# Antibody variants against ThiS

The target is the thiamine biosynthesis protein ThiS from Bacteroidota.

Target sequence: MTITLKYFGLIADITNTNEELYSLEKSDFTTNDLIKELNKRYIGLQNISFAIAVNKSITTTAINLNNNDIIALLPPFAGG

Starting antibody Fv, numbered sequentially along each chain: VH: QITLKESGPTLVKPTQTLTLTCTFSGFPLNSISMVVSWIRQPPGKALEWLASINGRDIKSYNPSLKSRLTVTKDTSKNQVVLTMTNMDPVDTATYYCARERGDGIAYWGQGTLVTVSS VL: DIQMTQSPSSLSTSVGDRVTITCRASQDVDKFVAWYQQKPGKAPKLLIYDANKLESGVASRFSGSGSGTDFTFTISSLQPEDVATYFCQQDFSYPYTFGQGTKLEIK

Modelled complex:
């Protein structure tokens, strides 16, 4: 199962890429699981606030991720 | 099938540099989600995480040992290499390479015992 | 660093007994705790992940619970092959940290 991560503004500067694929190896992977993993992989993300959009819909709660979902990480004041 | 295997010296003298190689198969080390880790266990003691490296060459080190550790990879050979400088008898341990799964460490090598002694 | 304090350090009990091992994190780790079994001379084997989820191929007598800082690992009915050392581990943040282990024996 694979999702697409898209990084915007300051977040892309921290990740040094605008987009990447992320392979999911468990069946109940949530947006909270993803945030935990990204914070471990990209230490600079731990110190900034950002919003998560799943398939263009902003979420504030944990939701399950599905194959081919597109996840956007958006800075809160980047105009978007 | 995912496998990992540690190789390198089993005996090292104090002050020497240890180099261990992890040879893996069954997964590509080509993205942020593909992570190989080094973990050690002194005889009769708790496991200690040392370092991790992912397919985008992002490296993480245990802060208590960071000045002594270097992790690198050679994806063309399916290898991850750990280097640990200035070895001391307290560093005697079984050294494991392992693959993280984002929800625990599901895949372990068999481990290699490294003894540090004069 | 997040400390994982595990208790008891050793436990001796009978086949068929219920076994309970606890682990406390020094700070909130959400549900991100794993439990491992390790037999002498072998690598750890993952049993439970995300506090309460059973790893594929692991017997259903093993279970876990908890969130935040307090976690429990349970063997519902101890079997002879369960003689091993058991560890908790937080995978919430680097550095990963492990409990000191619980050595389980059959009396």
């Amino acid at each position: 199962m694979t999702i697409t991560l898209k990084y915007f503004g300051l977040i892309a500067d921290i990740t040094n890429t605008n987009e990447e694929l992320y392979s999911l190896e468990k069946s109940d992977f949530t947006t909270n699981d993803l945030i935990k993993e990204l914070n471990k992989r990209y230490i600079g993300l731990q110190n900034i606030s950002f919003a998560i959009a799943v398939n263009k819909s902003i979420t504030t709660t944990a939701i399950n991720l599905n194959n081919n979902d597109i996840i956007a990480l958006l800075p809160p004041f980047a105009g978007g | 099938q995912i496998t990992l295997k540690e190789s390198g010296p089993t005996l090292v003298k104090p002050t020497q540099t240890l180099t261990l190689t992890c040879t893996f198969s069954g997964f590509p080390l080509n993205s942020i989600s593909m992570v190989v880790s080094w973990i050690r266990q002194p005889p009769g003691k708790a496991l200690e995480w040392l370092a991790s490296i992912n397919g985008r060459d992002i490296k993480s080190y245990n802060p208590s040992l960071k000045s002594r550790l270097t992790v690198t990879k050679d994806t063309s050979k399916n290898q991850v290499v750990l280097t640990m400088t200035n070895m001391d008898p307290v560093d005697t341990a079984t050294y494991y390479c392992a693959r993280e799964r984002g929800d625990g460490i599901a895949y372990w090598g068999q481990g290699t015992l490294v003894t540090v002694s004069s | 660093d997040i400390q994982m304090t595990q208790s008891p350090s050793s436990l001796s009990t009978s086949v068929g007994d219920r076994v309970t091992i606890t682990c406390r994190a020094s700070q909130d780790v959400d549900k991100f705790v794993a439990w491992y079994q390790q037999k002498p001379g072998k690598a750890p084997k993952l049993l439970i992940y995300d506090a309460n989820k059973l790893e594929s191929g692991v017997a259903s007598r093993f279970s876990g619970s908890g969130s935040g800082t307090d976690f429990t690992f349970t063997i519902s009915s101890l079997q002879p092959e369960d003689v091993a050392t058991y560890f908790c581990q937080q995978d919430f943040s680097y550095p990963y940290t492990f409990g000191q282990g619980t050595k389980l024996e059959i009396k």

All structures and binding effects described here are predicted by computer rather than measured in a lab.

1. Heavy-chain R99H, in CDR-H3, is expected to be a far weaker binder than the starting design. Arg99 forms a salt bridge with target Glu25. Histidine is shorter and usually uncharged, so it probably cannot keep that pairing, although the variant has no reliable pose in which to check.

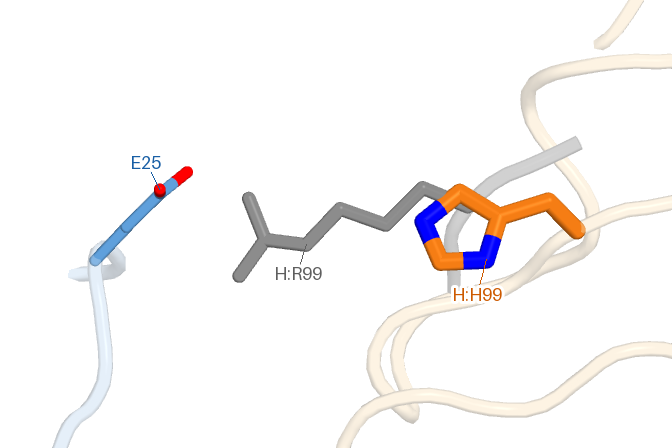
Heavy-chain R99H near target Glu25, with the old side chain in gray, the new one in orange and the target in blue. These views use one predicted model apiece and draw its polar contacts as dashes; the discussion ignores those that don't recur across predictions.

2. Light-chain F32V, in CDR-L1, is inferior to the start by the score. The phenylalanine ring rests against target Lys36, whose long hydrocarbon stem offers a packing surface. Valine's placement is uncertain, but it may be too short to cover that stem.

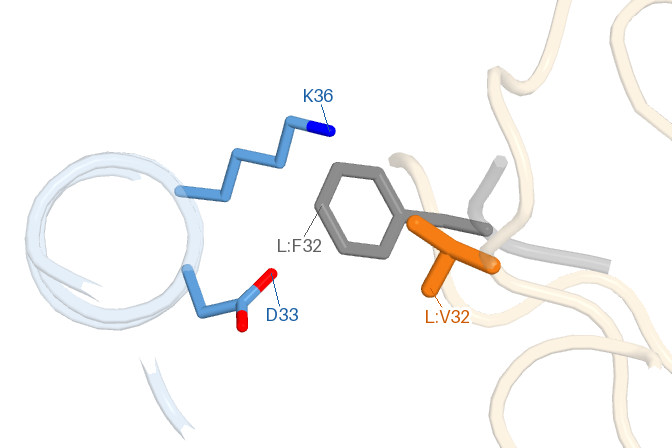
Light-chain F32V with target Asp33 and Lys36.

3. Heavy-chain I58M, in CDR-H2, scores about level with the start and is not kept. Both side chains pack against target Tyr42, suggesting that either hydrophobic shape serves. Elsewhere, light-chain Tyr96 loses its packing on target Lys40.

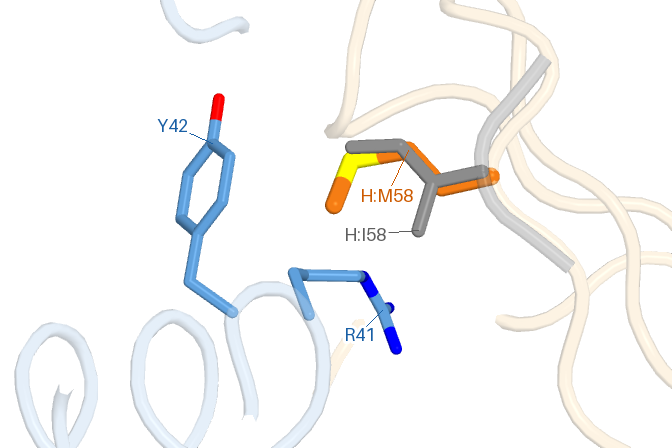
Heavy-chain I58M with target Arg41 and Tyr42.

4. With heavy-chain R56E, in CDR-H2, a weaker binder is expected. Arg56 pairs with target Glu20, lies against Thr17, and hydrogen-bonds to Tyr42 and the backbone of Thr15. The variant cannot be placed with confidence, but glutamate would plausibly turn the attraction to Glu20 into repulsion.

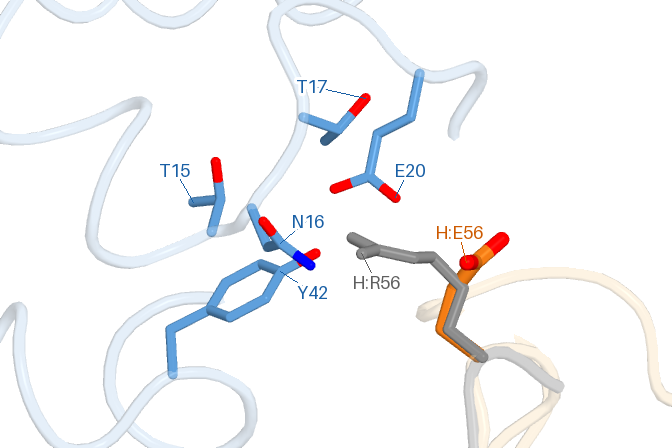
Heavy-chain R56E laid onto the earlier design's pose, with target Thr15, Thr17, Glu20 and Tyr42.

5. By the score, heavy-chain S33Y in CDR-H1 is inferior to the start. The small serine sits against target Tyr22 and hydrogen-bonds to the backbone of Ser23. A tyrosine ring may not fit so near the target's main chain, though its own contacts are unresolved.

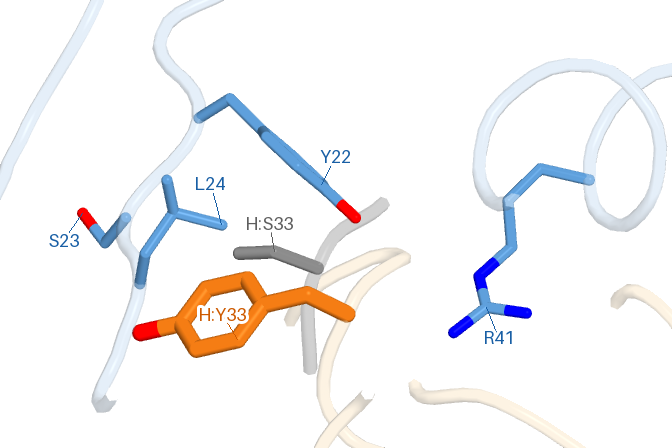
Heavy-chain S33Y with target Tyr22, Ser23, Leu24 and Arg41.

6. Heavy-chain R99K is expected to be a weaker binder, leaving the start as the best design so far. Lysine keeps the positive charge that pairs with target Glu25, yet yields no dependable pose. Taken with the larger drop for histidine, this suggests that charge helps and that arginine's reach and forked tip matter too.

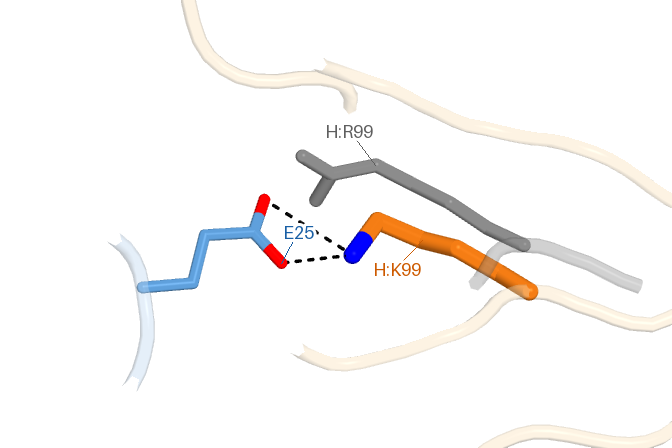
Heavy-chain R99K with target Glu25.

7. Heavy-chain D103K, in CDR-H3, is expected to be a far stronger binder and becomes the best design so far. Aspartate packs against target Lys26 and forms a salt bridge with it. Lysine still touches Lys26, but also lies along target Asp28 and Phe29 and pairs with Asp33.

The neighboring charges shift as well. Light-chain Asp50 loses its bridge to target Lys26 and sits near the like-charged Asp28. Heavy-chain Arg101 now packs against Lys26 despite their shared charge, while light-chain Lys53 is no longer close to it. The broader packing and the new salt bridge apparently outweigh the costs.

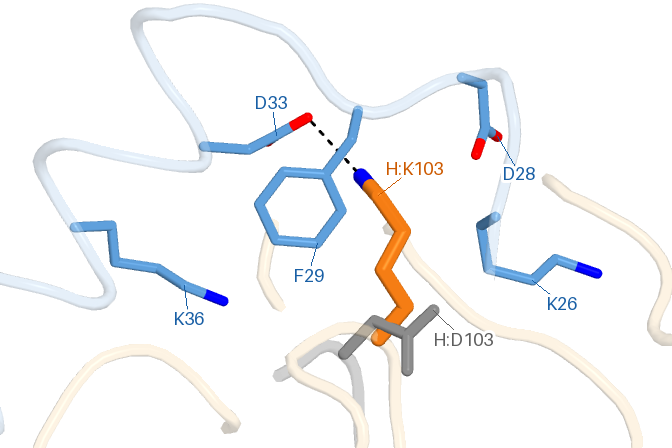
Heavy-chain D103K with target Lys26, Asp28, Phe29 and Asp33.

8. Heavy-chain K103W is inferior by the score to the best design so far, so lysine stays. Tryptophan packs against target Leu24, Lys26 and Phe29, but gives up the Asp28 contact and the Asp33 salt bridge. Some heavy-chain packing elsewhere also goes, although light-chain Asp50 regains its bridge to target Lys26. Bulk seems a poor substitute for a well-placed positive charge.

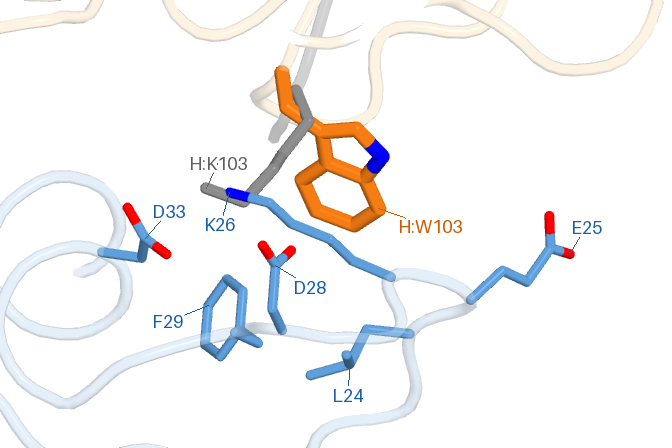
Heavy-chain K103W with target Leu24, Lys26, Asp28, Phe29 and Asp33.

9. A far weaker binder is expected from light-chain Y94R, in CDR-L3. Tyr94 leans on target Lys40 and hydrogen-bonds to Arg41. No trustworthy pose emerges for the variant, but arginine would bring a positive charge to two positive residues, making repulsion a likely cause.

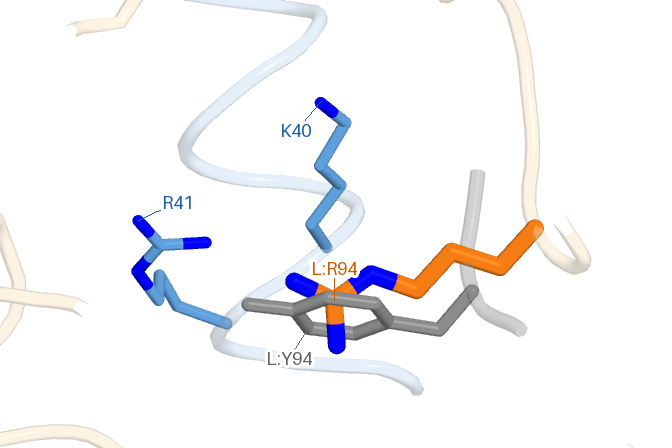
Light-chain Y94R with target Lys40 and Arg41.

10. Heavy-chain G102K, in CDR-H3, is far inferior by the score. The glycine backbone hydrogen-bonds to target Lys36, and having no side chain can let a loop approach closely. A long, positive lysine may crowd the site or repel the target's lysines, though the model leaves its position unsettled.

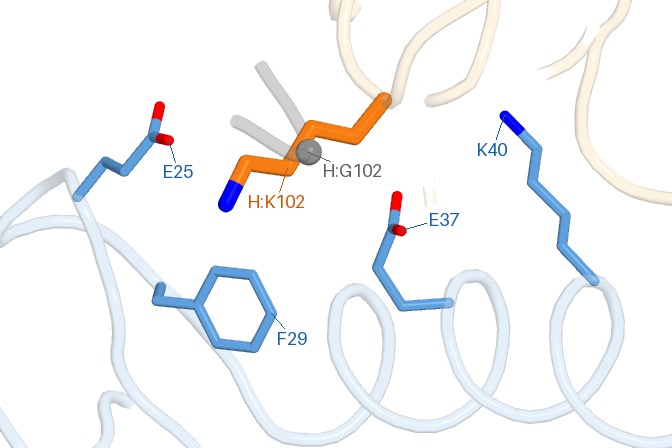
Heavy-chain G102K with target Glu25, Phe29, Glu37 and Lys40.

11. Light-chain F92L, in CDR-L3, is superior by the score and is carried forward. Phenylalanine only grazes target Lys36 and Lys40, whereas leucine settles against Lys36. The smaller, branched side chain probably fits the lysine stem more closely than the flat ring can from this position.

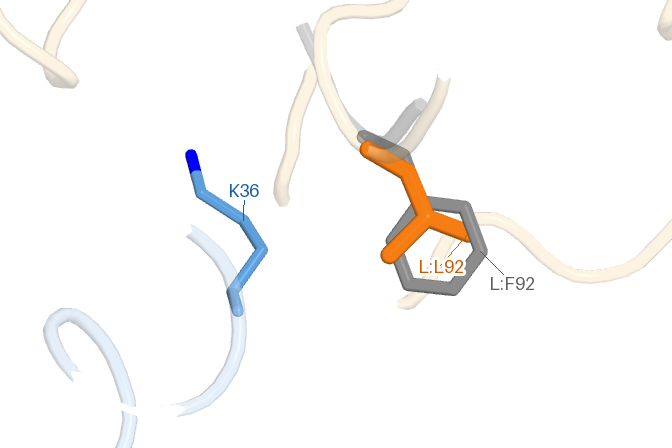
Light-chain F92L with target Lys36.

12. Light-chain F32Y is expected to be a stronger binder, and the swap joins the best design so far. The ring still packs against target Lys36, and the added hydroxyl hydrogen-bonds to Asp33. The gain likely comes from adding a polar contact while preserving the existing fit.

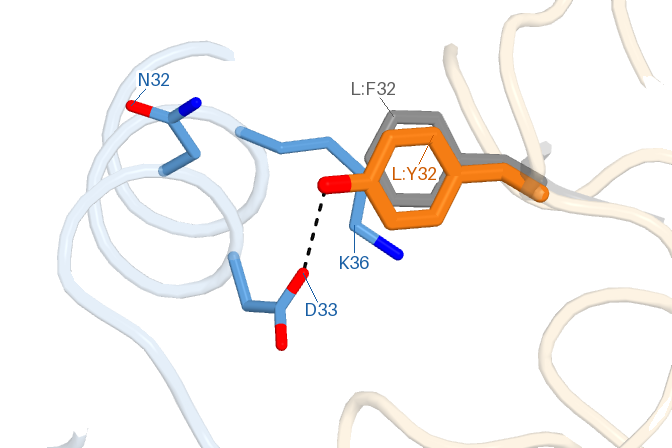
Light-chain F32Y with target Asn32, Asp33 and Lys36.

13. Heavy-chain G102V comes out inferior by the score. In the best design so far, glycine only brushes target Phe29, Lys36 and Glu37. Valine packs against Phe29 and Glu37, and target Arg41 gains a salt bridge from heavy-chain Glu100 and a hydrogen bond from light-chain Tyr94. However, heavy-chain Ser33 and Arg101 lose packing on target Ser23 and Lys26, respectively. These mixed changes do not explain the drop, but together with the lysine variant they hint that the loop needs glycine's small size or flexibility.

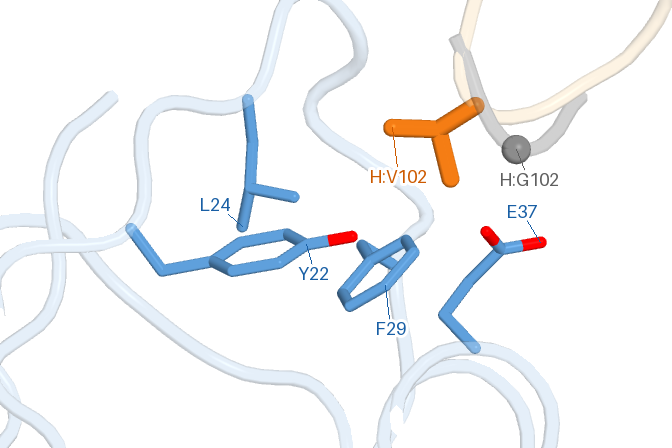
Heavy-chain G102V with target Tyr22, Leu24, Phe29 and Glu37.

14. Light-chain Y32L is expected to be a far weaker binder. Leucine loses the hydrogen bond to target Asp33 and hardly reaches Lys36. Contacts come and go elsewhere, including a new salt bridge from light-chain Asp30 to target Lys36, without making up the difference. As with valine here, an aliphatic side chain seems unable to replace the ring.

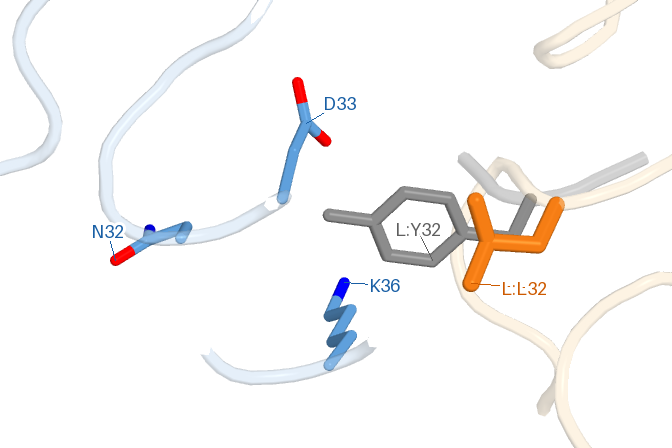
Light-chain Y32L with target Asn32, Asp33 and Lys36.

15. Heavy-chain Y107D, in CDR-H3, leaves the score essentially unchanged and is not adopted. Tyrosine makes only glancing contact with target Glu25. Aspartate puts a like charge nearby at no evident cost, perhaps because the position lies at the edge of the interface.

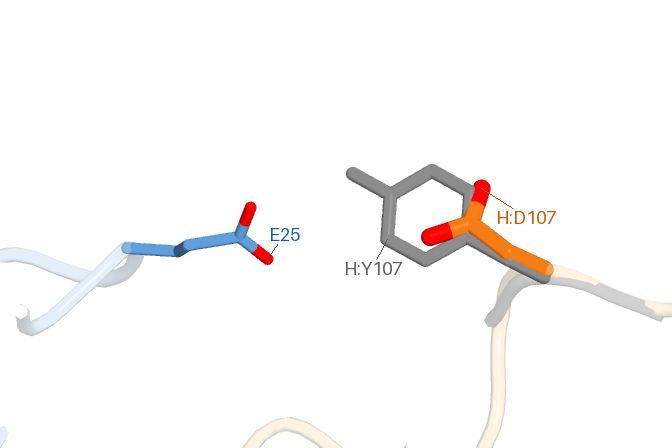
Heavy-chain Y107D with target Glu25.

16. Heavy-chain I32Q, in CDR-H1, roughly ties with the best design so far, so isoleucine stays. Both residues pack against target Glu20, Tyr22, Arg41 and Tyr42. A backbone hydrogen bond to Arg41 disappears, while heavy-chain Ile58 gains packing on that residue. Filling this space may matter more than being strictly hydrophobic.

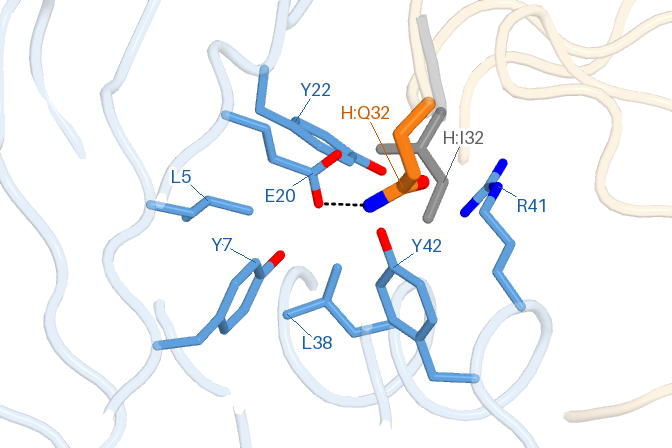
Heavy-chain I32Q with target Glu20, Tyr22, Arg41 and Tyr42.

17. Light-chain D91R, in CDR-L3, is far inferior by the score. Asp91 forms a salt bridge with target Lys36, and its backbone hydrogen-bonds to Lys36 and Lys40. The variant's pose is uncertain, but a bulky positive residue would probably repel both lysines and disturb those backbone bonds.

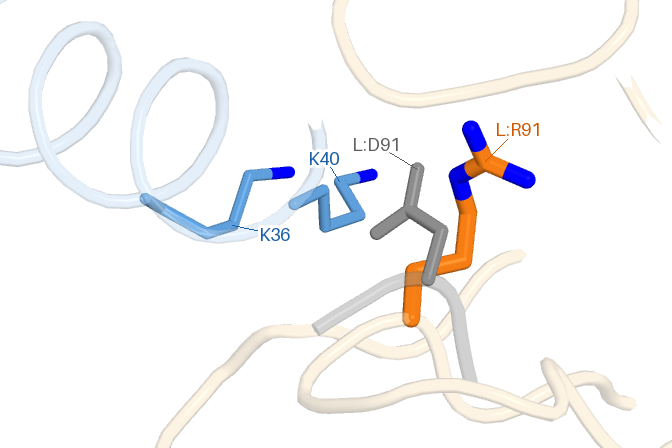
Light-chain D91R laid onto the earlier design's pose, with target Lys36 and Lys40.

18. Heavy-chain Y107W is expected to bind about as well as the best design so far and is not kept. Tryptophan packs against target Glu25, which tyrosine only skims, and heavy-chain Arg99 gains packing there too. Extra contact at this spot appears to count for little.

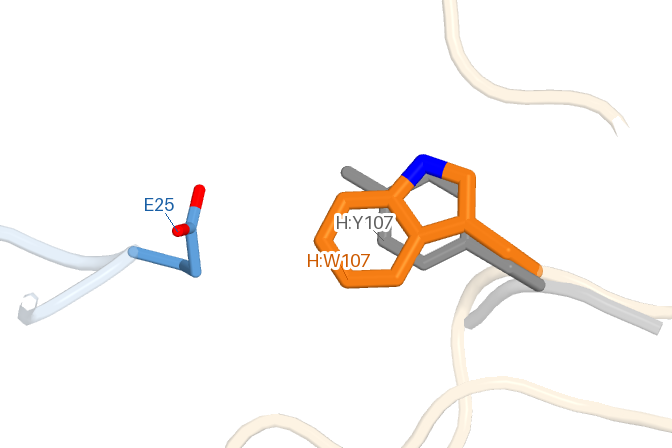
Heavy-chain Y107W with target Glu25.

The best design overall carries heavy-chain D103K and light-chain F32Y/F92L. It is expected to be a far stronger binder than the start, and its interface is modelled with confidence.

Final sequence: VH: QITLKESGPTLVKPTQTLTLTCTFSGFPLNSISMVVSWIRQPPGKALEWLASINGRDIKSYNPSLKSRLTVTKDTSKNQVVLTMTNMDPVDTATYYCARERGKGIAYWGQGTLVTVSS VL: DIQMTQSPSSLSTSVGDRVTITCRASQDVDKYVAWYQQKPGKAPKLLIYDANKLESGVASRFSGSGSGTDFTFTISSLQPEDVATYFCQQDLSYPYTFGQGTKLEIK

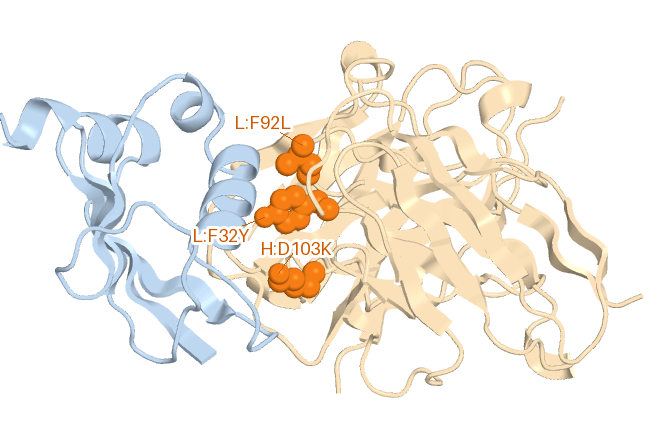
The final complex, with the target in pale blue, the antibody in pale orange and the side chains that differ from the start as orange spheres.

The predictions favor a binder that closely matches the target helix bearing Asp33, Lys36 and Lys40. Target Asp33 is best served by a long, positive lysine at heavy-chain 103 and a tyrosine hydroxyl at light-chain 32. Target Lys36 suits packing from that same tyrosine and light-chain Leu92, with light-chain Asp91 meeting its charge. Light-chain Tyr94 supplies a neutral ring against target Lys40.

Beyond the helix, the predictions favor arginines at heavy-chain 56 and 99, paired with target Glu20 and Glu25, along with a small serine at heavy-chain 33 and glycine at 102. Heavy-chain positions 32, 58 and 107 tolerate the swaps tried. The changes to avoid are positive charge at light-chain 91 or 94, loss of the ring at light-chain 32, added bulk at heavy-chain 33 or 102, and replacement of the heavy-chain arginines and lysine that pair with the target's acidic residues.